Biochemist: The target is a bacterial type II toxin-antitoxin system toxin of the RelE/ParE family: MNHHILFTPQALEDLAQLDTPVAKRIIEKIQWLAEHLDQIQPETLTGAFANLYKLRVGHWRILYTIDAAQSQLTIHVIAHRRNVYKT

The starting nanobody, numbered sequentially along its chain, is: QVQLQESGGGLVQAGGSLRLSCAASAALSSLHYVGWYRQAPGKERAAAAAASPDFPASAADSVKGRFTISRDNAKNTVYLQMNSLKPEDTAVYYCAALSLDPRRRRYWGQGTQVTVSS

Structure prediction before any mutation:
Amino acid sequence: MNHHILFTPQALEDLAQLDTPVAKRIIEKIQWLAEHLDQIQPETLTGAFANLYKLRVGHWRILYTIDAAQSQLTIHVIAHRRNVYKT
Amino acid sequence: QVQLQESGGGLVQAGGSLRLSCAASAALSSLHYVGWYRQAPGKERAAAAAASPDFPASAADSVKGRFTISRDNAKNTVYLQMNSLKPEDTAVYYCAALSLDPRRRRYWGQGTQVTVSS
């Protein structure tokens, strides 16, 4: 099933700060995720953030939530791997 | 480099419809992602609908089936058709765009007020 994608205001700002080739690669991987989500096991964050999922694109991490009832992905944060919260 | 101007807001009774417009000062083909966002009193700005060449057009759960986003490249304008409006749709509506131009990439409009009465 193909999921619909929304970016939070924060995620939109995060994308805007990336170099264009990096932003394009991340967008392409998010599109891939939306098309294949029902065929994979999304990676959750550990600890207090277990309701968020993580997508890895090179040195970047994309934090998102899934609303399966509405077939929707919401992209919350795009950050360098060193800045992603660990618990 | 890009200016966005919203229009079409106003006062409407519940169950009614409005069509918001977002006019862009540059060609829409240069804008990779266009979204409508809204901010209700006392709440954070949240996505309402979005369109991109790379993704199917989408709407947030709270407005899915009621709001439809569309683009008119000839007029450099993005529309939000809002149907079956509810009082909880009362908010300032902003359009935002992402350009993949290497110079500067994110643009926000100034907002247009939508008020839905009971």

Structural biologist: All the structures and binding effects here are computed, and none is measured.

Biochemist: What does F55L do to affinity for the target?

Structural biologist: It is predicted to leave it about the same. The binder's Phe55, in CDR2, lies against target Ile5, Phe7, Ile27, Ile30 and Gln31, a mostly hydrophobic patch. Leucine only grazes Ile5, while binder Trp108 gains contact with target Leu12. The contacts don't fully explain why that loss costs so little. The starting design remains the incumbent, our best so far.

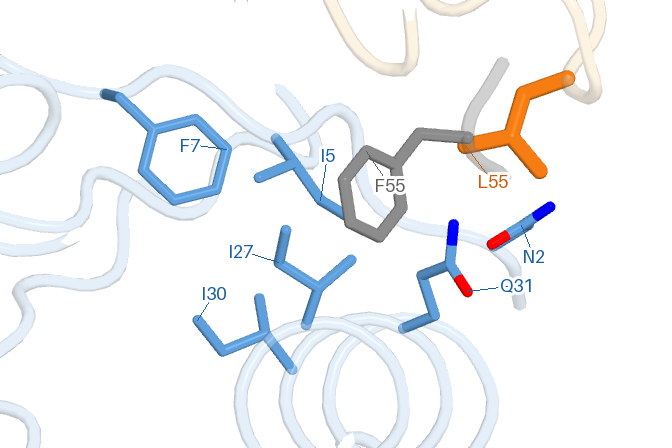
F55L beside target Ile5, Phe7, Ile27, Ile30 and Gln31, with the old side chain gray, the new one orange and target residues blue. Throughout, dashed lines are the polar contacts of just the one model drawn; the text goes by what most predictions agree on, which may be fewer bonds.

Biochemist: Is the A59S variant a gain or a loss for binding?

Structural biologist: A loss, by the prediction. Ala59 in CDR2 brushes target Leu6 and Gln72, and with serine the binder has no reliable placement. A hydroxyl may be poorly accommodated next to the leucine, though such light contacts settle little. Alanine stays.

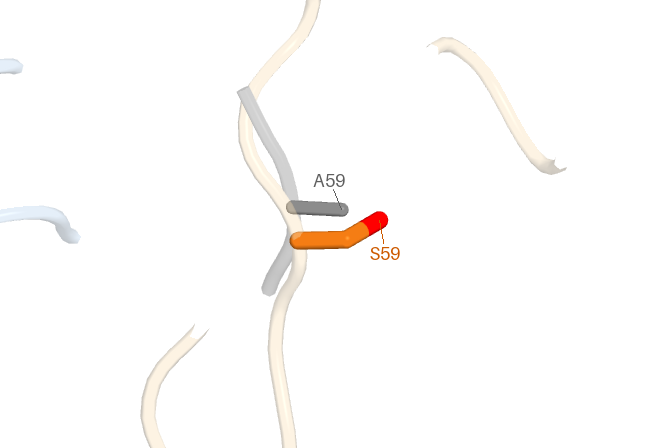
A59S laid onto the incumbent's pose, with no target residue near enough to draw.

Biochemist: With S52G and D54G together, would the binder hold on more firmly?

Structural biologist: Yes, more firmly in the model. In CDR2, position 52 makes no lasting target contact either way, and position 54 keeps its backbone hydrogen bond to target Gln31. Binder Arg105 actually loses its packing on target Ala16 and its hydrogen bonds to Leu18 and Thr20, so the contacts don't account for the gain. Glycines may let the loop turn more easily, but neither can be credited alone. This variant becomes the incumbent.

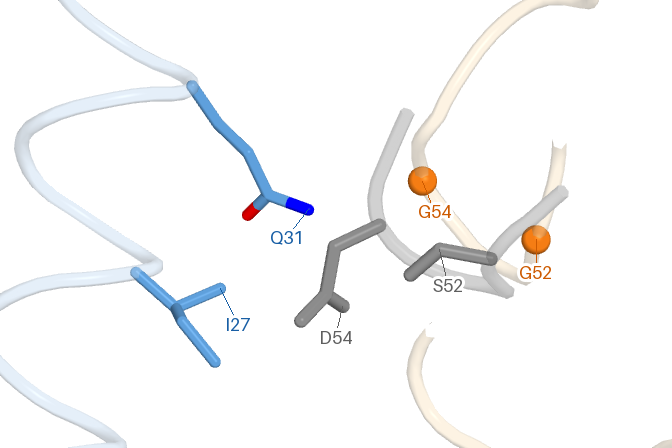
S52G and D54G, with target Ile27 and Gln31.

Biochemist: Does binding rise after S58P?

Structural biologist: No, it is predicted to fall. Ser58 in CDR2 rests on target His4 and hydrogen-bonds to the backbone of Ile5, both in a strand. The proline variant has no dependable pose. Proline removes the hydroxyl and constrains the backbone, either of which could spoil the fit along that strand. Serine is retained.

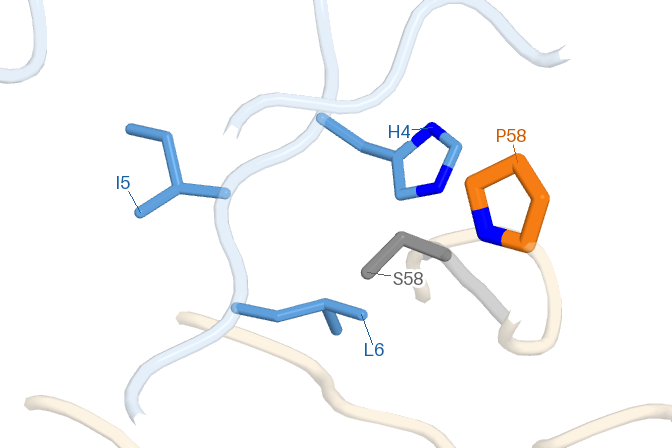
S58P, with target His4, Ile5 and Leu6.

Biochemist: Could H32Q with A57W weaken the interaction?

Structural biologist: Unlikely; it should stay similar. In CDR1, His32 has no consistent contact, whereas glutamine just reaches target Ile27 and Gln31. In CDR2, Ala57's backbone bonds to target His4, but tryptophan makes no stable contact. The binder also loses the hydrogen bonds from Gly54 and Ser58, and Phe55's packing on target Ile27, while Arg105 recovers its contacts with target Ala16, Leu18 and Thr20. These shifts may cancel, and neither substitution is kept.

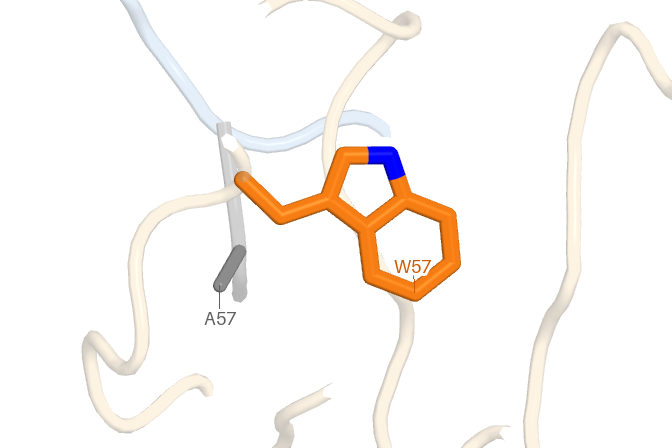
A57W, with the incumbent laid onto the new pose and no target residue within drawing range.

Biochemist: What happens to affinity with A96V?

Structural biologist: The computed affinity drops sharply. Ala96, at the base of CDR3, lightly touches Leu12 on a target helix. Valine might seem a better hydrophobic partner, yet the complex no longer has a well-defined arrangement. I suspect there is too little room for a branched side chain. Alanine stays.

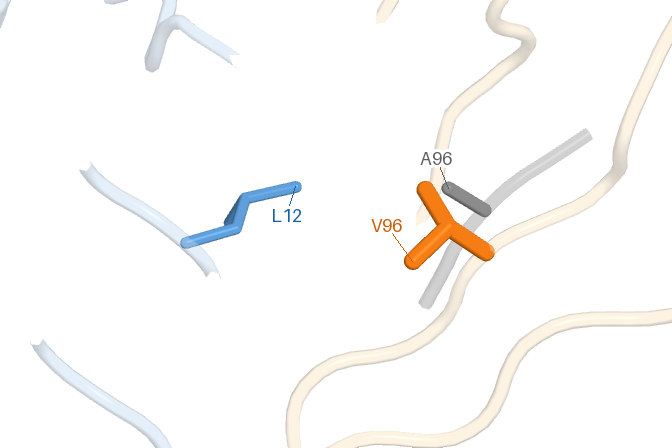
A96V, with target Leu12.

Biochemist: Is P56S a gain or a loss?

Structural biologist: Seemingly neither; the prediction is a wash. Pro56 in CDR2 skims target Asn2 and His4, and serine settles against His4. Binder Ser58 gains packing on target Leu6 but gives up its bond to Ile5. The proline ring appears dispensable, but the incumbent stands.

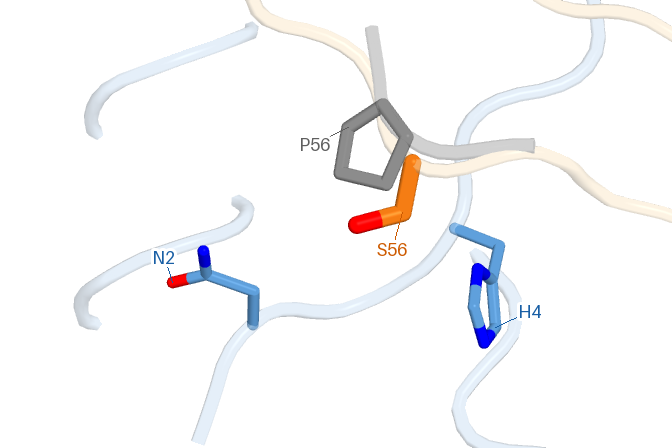
P56S, with target Asn2 and His4.

Biochemist: Would A50M with G54Q give a firmer hold?

Structural biologist: No, a much weaker one is predicted. In CDR2, Ala50 sits just within reach of target Leu6, and Gly54's backbone bonds to target Gln31. With both enlarged, no convincing pose emerges. Methionine could crowd the target's strand, or glutamine could disfavor the loop's shape; this pair cannot separate the two. Both are dropped.

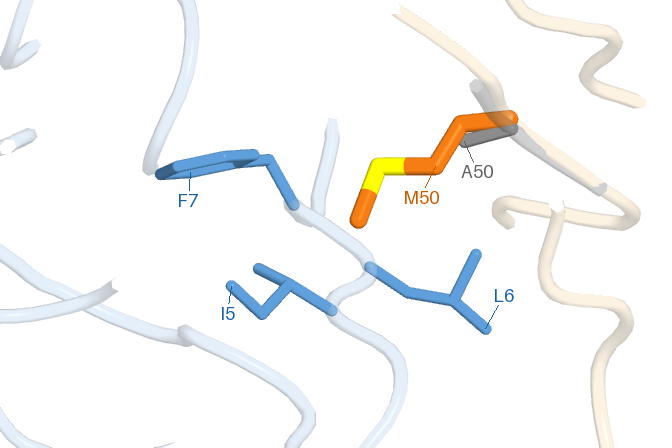
A50M laid onto the incumbent's pose, with target Ile5, Leu6 and Phe7.

Biochemist: Does binding go up with R104S?

Structural biologist: No, it stays flat in the model. Arg104 in CDR3 makes only glancing contact with target Ala16, Asp19 and Thr20, and serine makes none that persists. The long, positive side chain apparently contributes little. The incumbent is unchanged.

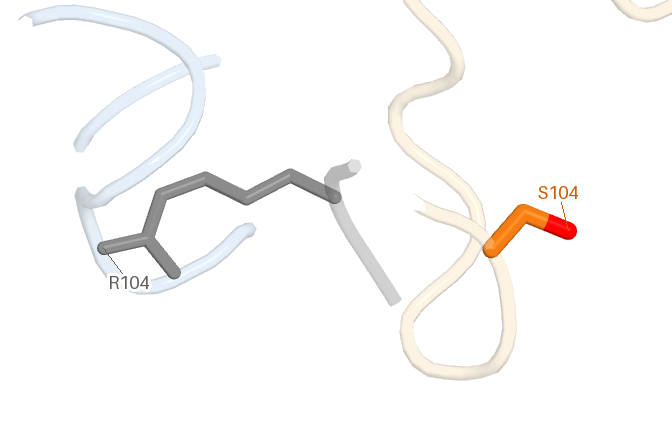
R104S, with the incumbent laid onto the new pose and no target residue close enough to show.

Biochemist: Could A57W on its own weaken the interaction?

Structural biologist: Yes, it likely does. Ala57 has its backbone bond to target His4, while the tryptophan variant cannot be placed with confidence. The bulky ring may disturb how CDR2 meets the strand. Since the same substitution is predicted to be neutral alongside H32Q, that glutamine may compensate, though how is unclear. Alanine stays.

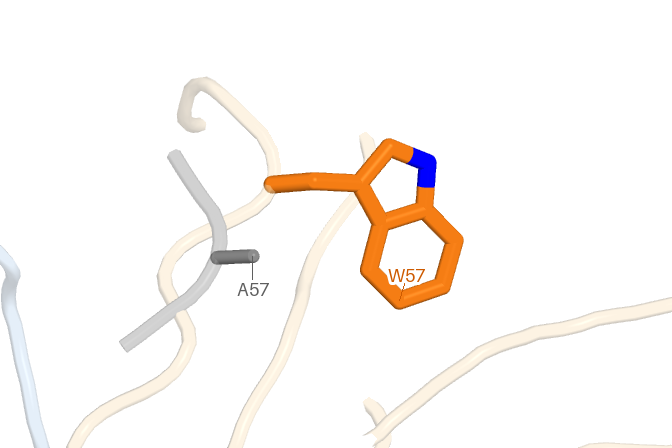
A57W, with no target residue near enough to draw.

Biochemist: What do G54N and S58P together do to affinity?

Structural biologist: They reduce the predicted affinity. The incumbent bonds to target Gln31 through Gly54, and engages target His4 and Ile5 through Ser58; the variant's pose is uncertain. S58P is already unfavorable alone, so this says little about asparagine at 54. Neither goes forward.

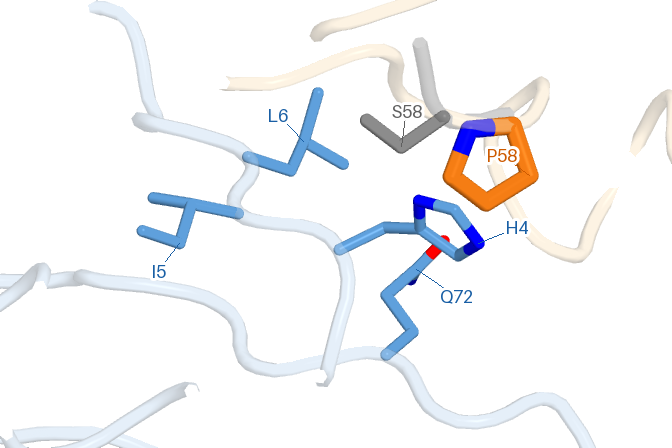
S58P, with target His4, Ile5, Leu6 and Gln72.

Biochemist: Is R104D a gain or a loss?

Structural biologist: A large predicted loss. Arginine's faint contacts with target Ala16, Asp19 and Thr20 give way to a complex with no settled pose. Serine is tolerated here, so losing arginine is probably not the cause. More plausibly, the new negative charge is repelled by this acidic stretch of the target, which includes Glu13, Asp14 and Asp19. Arginine remains.

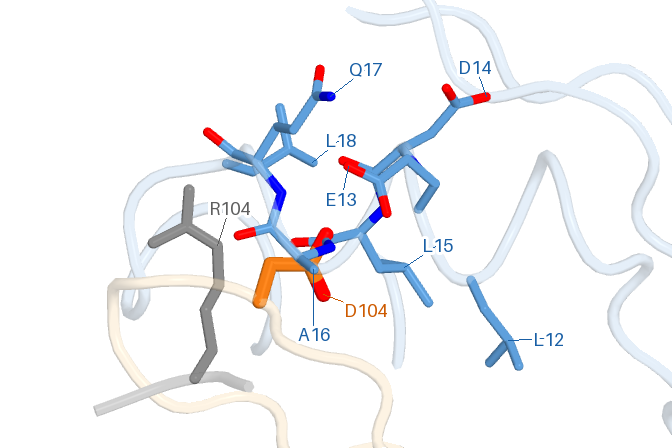
R104D laid onto the incumbent's pose, with target residues Leu12 through Leu18.

Biochemist: Would the binder grip more firmly with A50R?

Structural biologist: No, far less firmly in the model. Alanine only brushes target Leu6, and arginine leaves no credible docking. A long, charged side chain probably fits badly against this nonpolar part of the strand. Together with the variant containing methionine, that suggests position 50 should stay small, as it does in the incumbent.

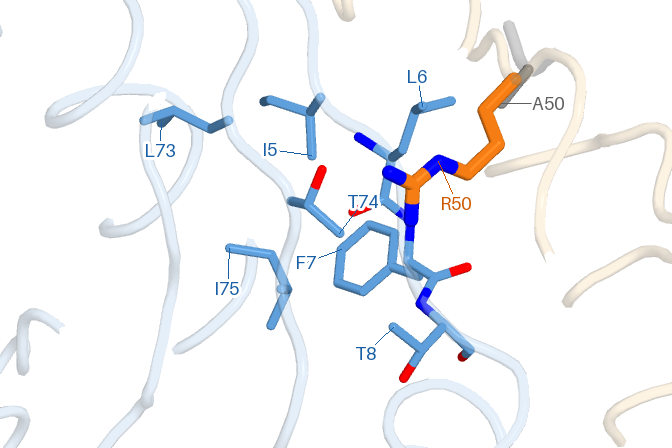
A50R laid onto the incumbent's pose, with target Ile5 through Thr8 and Leu73 through Ile75.

Biochemist: Does binding rise after P56Y?

Structural biologist: No, the prediction falls steeply. Proline lightly touches target Asn2 and His4, and with tyrosine the binding arrangement is unresolved. Because serine is accepted here, the aromatic ring's bulk is a likelier problem than the loss of proline's rigidity. Proline stays.

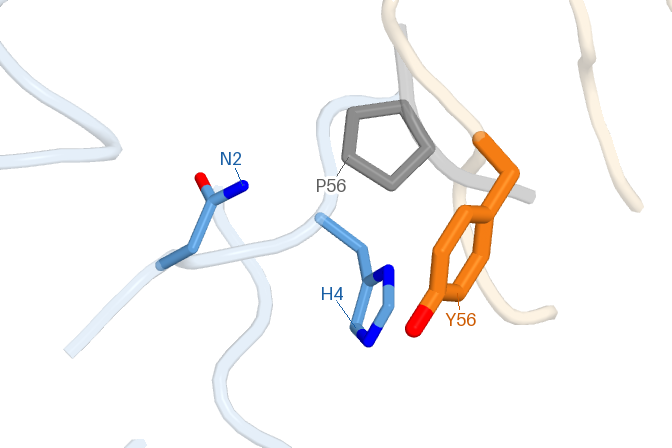
P56Y laid onto the incumbent's pose, with target Asn2 and His4.

Biochemist: Could R106L weaken the interaction?

Structural biologist: Unlikely; it should strengthen it greatly. Arg106 in CDR3 forms a salt bridge with target Glu13 and packs against Ala16. Leucine gives up the bridge but nestles against Leu12, Glu13 and Ala16 on the same helix face. An exposed salt bridge is often worth little, because water competes for both charges, so covering this largely nonpolar surface plausibly pays more. This is the new incumbent.

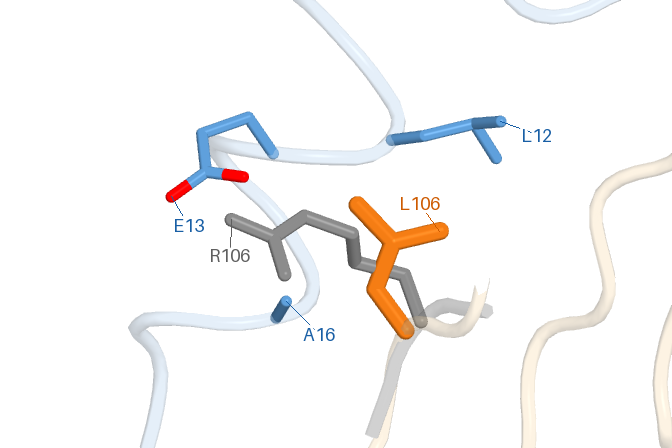
R106L, with target Leu12, Glu13 and Ala16.

Biochemist: What does F55A do to affinity?

Structural biologist: It lowers the modelled affinity. Phenylalanine covers target Ile5, Phe7, Ile27 and Gln31, whereas alanine holds on to none of them. The bond to Gln31 passes from binder Gly54 to Pro53, Ser58 loses its bond to target Ile5, and binder Leu100 leaves target Ile27. Leucine is tolerated in the starting design, so the position seems to need hydrophobic bulk, though not necessarily a ring. Phe55 stays.

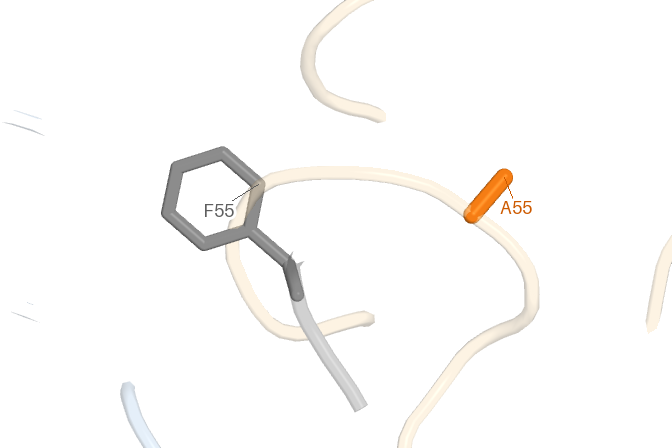
F55A, with the incumbent laid onto the new pose and no target residue close enough to draw.

Biochemist: Is Y33R with A59V a gain or a loss?

Structural biologist: A heavy loss is predicted. Tyr33 in CDR1 hydrogen-bonds to the backbone of target Phe7 and packs against Phe7 and Leu12. Arginine still touches Phe7, but bonds to Ile5's backbone instead and loses Leu12. Valine at 59 grazes target Leu6 and Gln72 just as alanine does. Putting a charge in place of a ring among nonpolar residues is the likelier cause, but the substitutions aren't separated. Neither is kept.

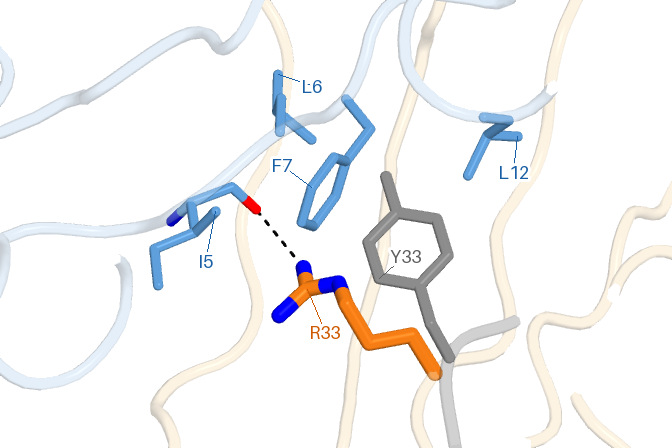
Y33R, with target Ile5, Leu6, Phe7 and Leu12.

Biochemist: With S58T, would the binder hold the target more firmly?

Structural biologist: Yes, more firmly by the prediction. Ser58 now lies against target His4 and Leu6 and bonds to Ile5's backbone. Threonine keeps the packing but bonds to target Gln72 instead, and binder Ala57 loses its bond to His4. Threonine retains a hydroxyl, adds a methyl and favors an extended backbone, which may suit this strand. It joins the incumbent.

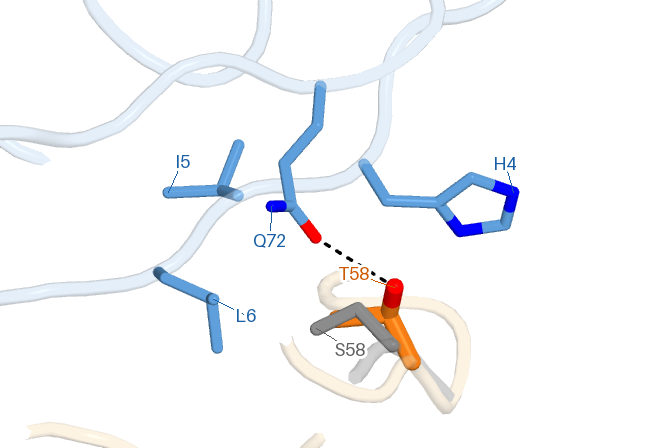
S58T, with target His4, Ile5, Leu6 and Gln72.

Biochemist: Which design is best overall?

Structural biologist: The one carrying S52G, D54G, S58T and R106L. It has a confidently modelled interface and is predicted to bind far better than the start: QVQLQESGGGLVQAGGSLRLSCAASAALSSLHYVGWYRQAPGKERAAAAAAGPGFPATAADSVKGRFTISRDNAKNTVYLQMNSLKPEDTAVYYCAALSLDPRRRLYWGQGTQVTVSS

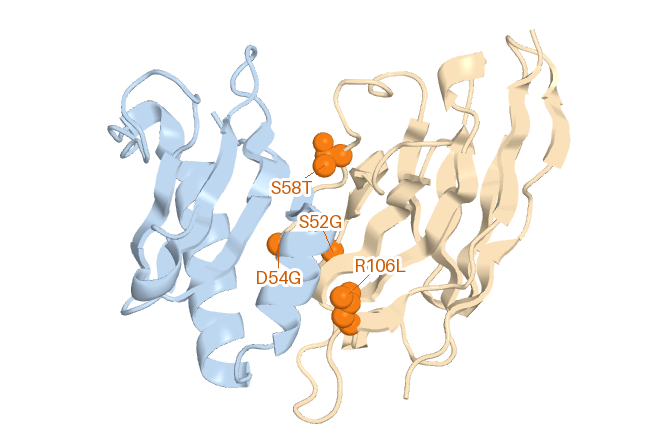
The final complex, with the target pale blue, the binder pale orange and the changed side chains as orange spheres.

Biochemist: So what does this target want from a binder?

Structural biologist: The predictions favor hydrophobic cover with a few well-placed hydrogen bonds. On the target's helices, that means leucine at binder position 106 against Leu12 and Ala16, and a sizeable nonpolar residue at 55 by Ile27 and the neighboring strand. Along that strand, they favor threonine at 58 and the tyrosines at 33 and 37, which both bond to target Phe7's backbone. Binder Leu98, Leu100, Arg105 and Trp108 extend the helix contacts, though they, like Tyr37, are never varied here. Glycines at 52 and 54 are favored as a pair.

The predictions argue against enlarging binder positions 50 and 96, large aromatics at 56 or, without H32Q, at 57, proline at 58, serine at 59, and negative charge at 104. A residue that hardly touches the target may still have little room to grow.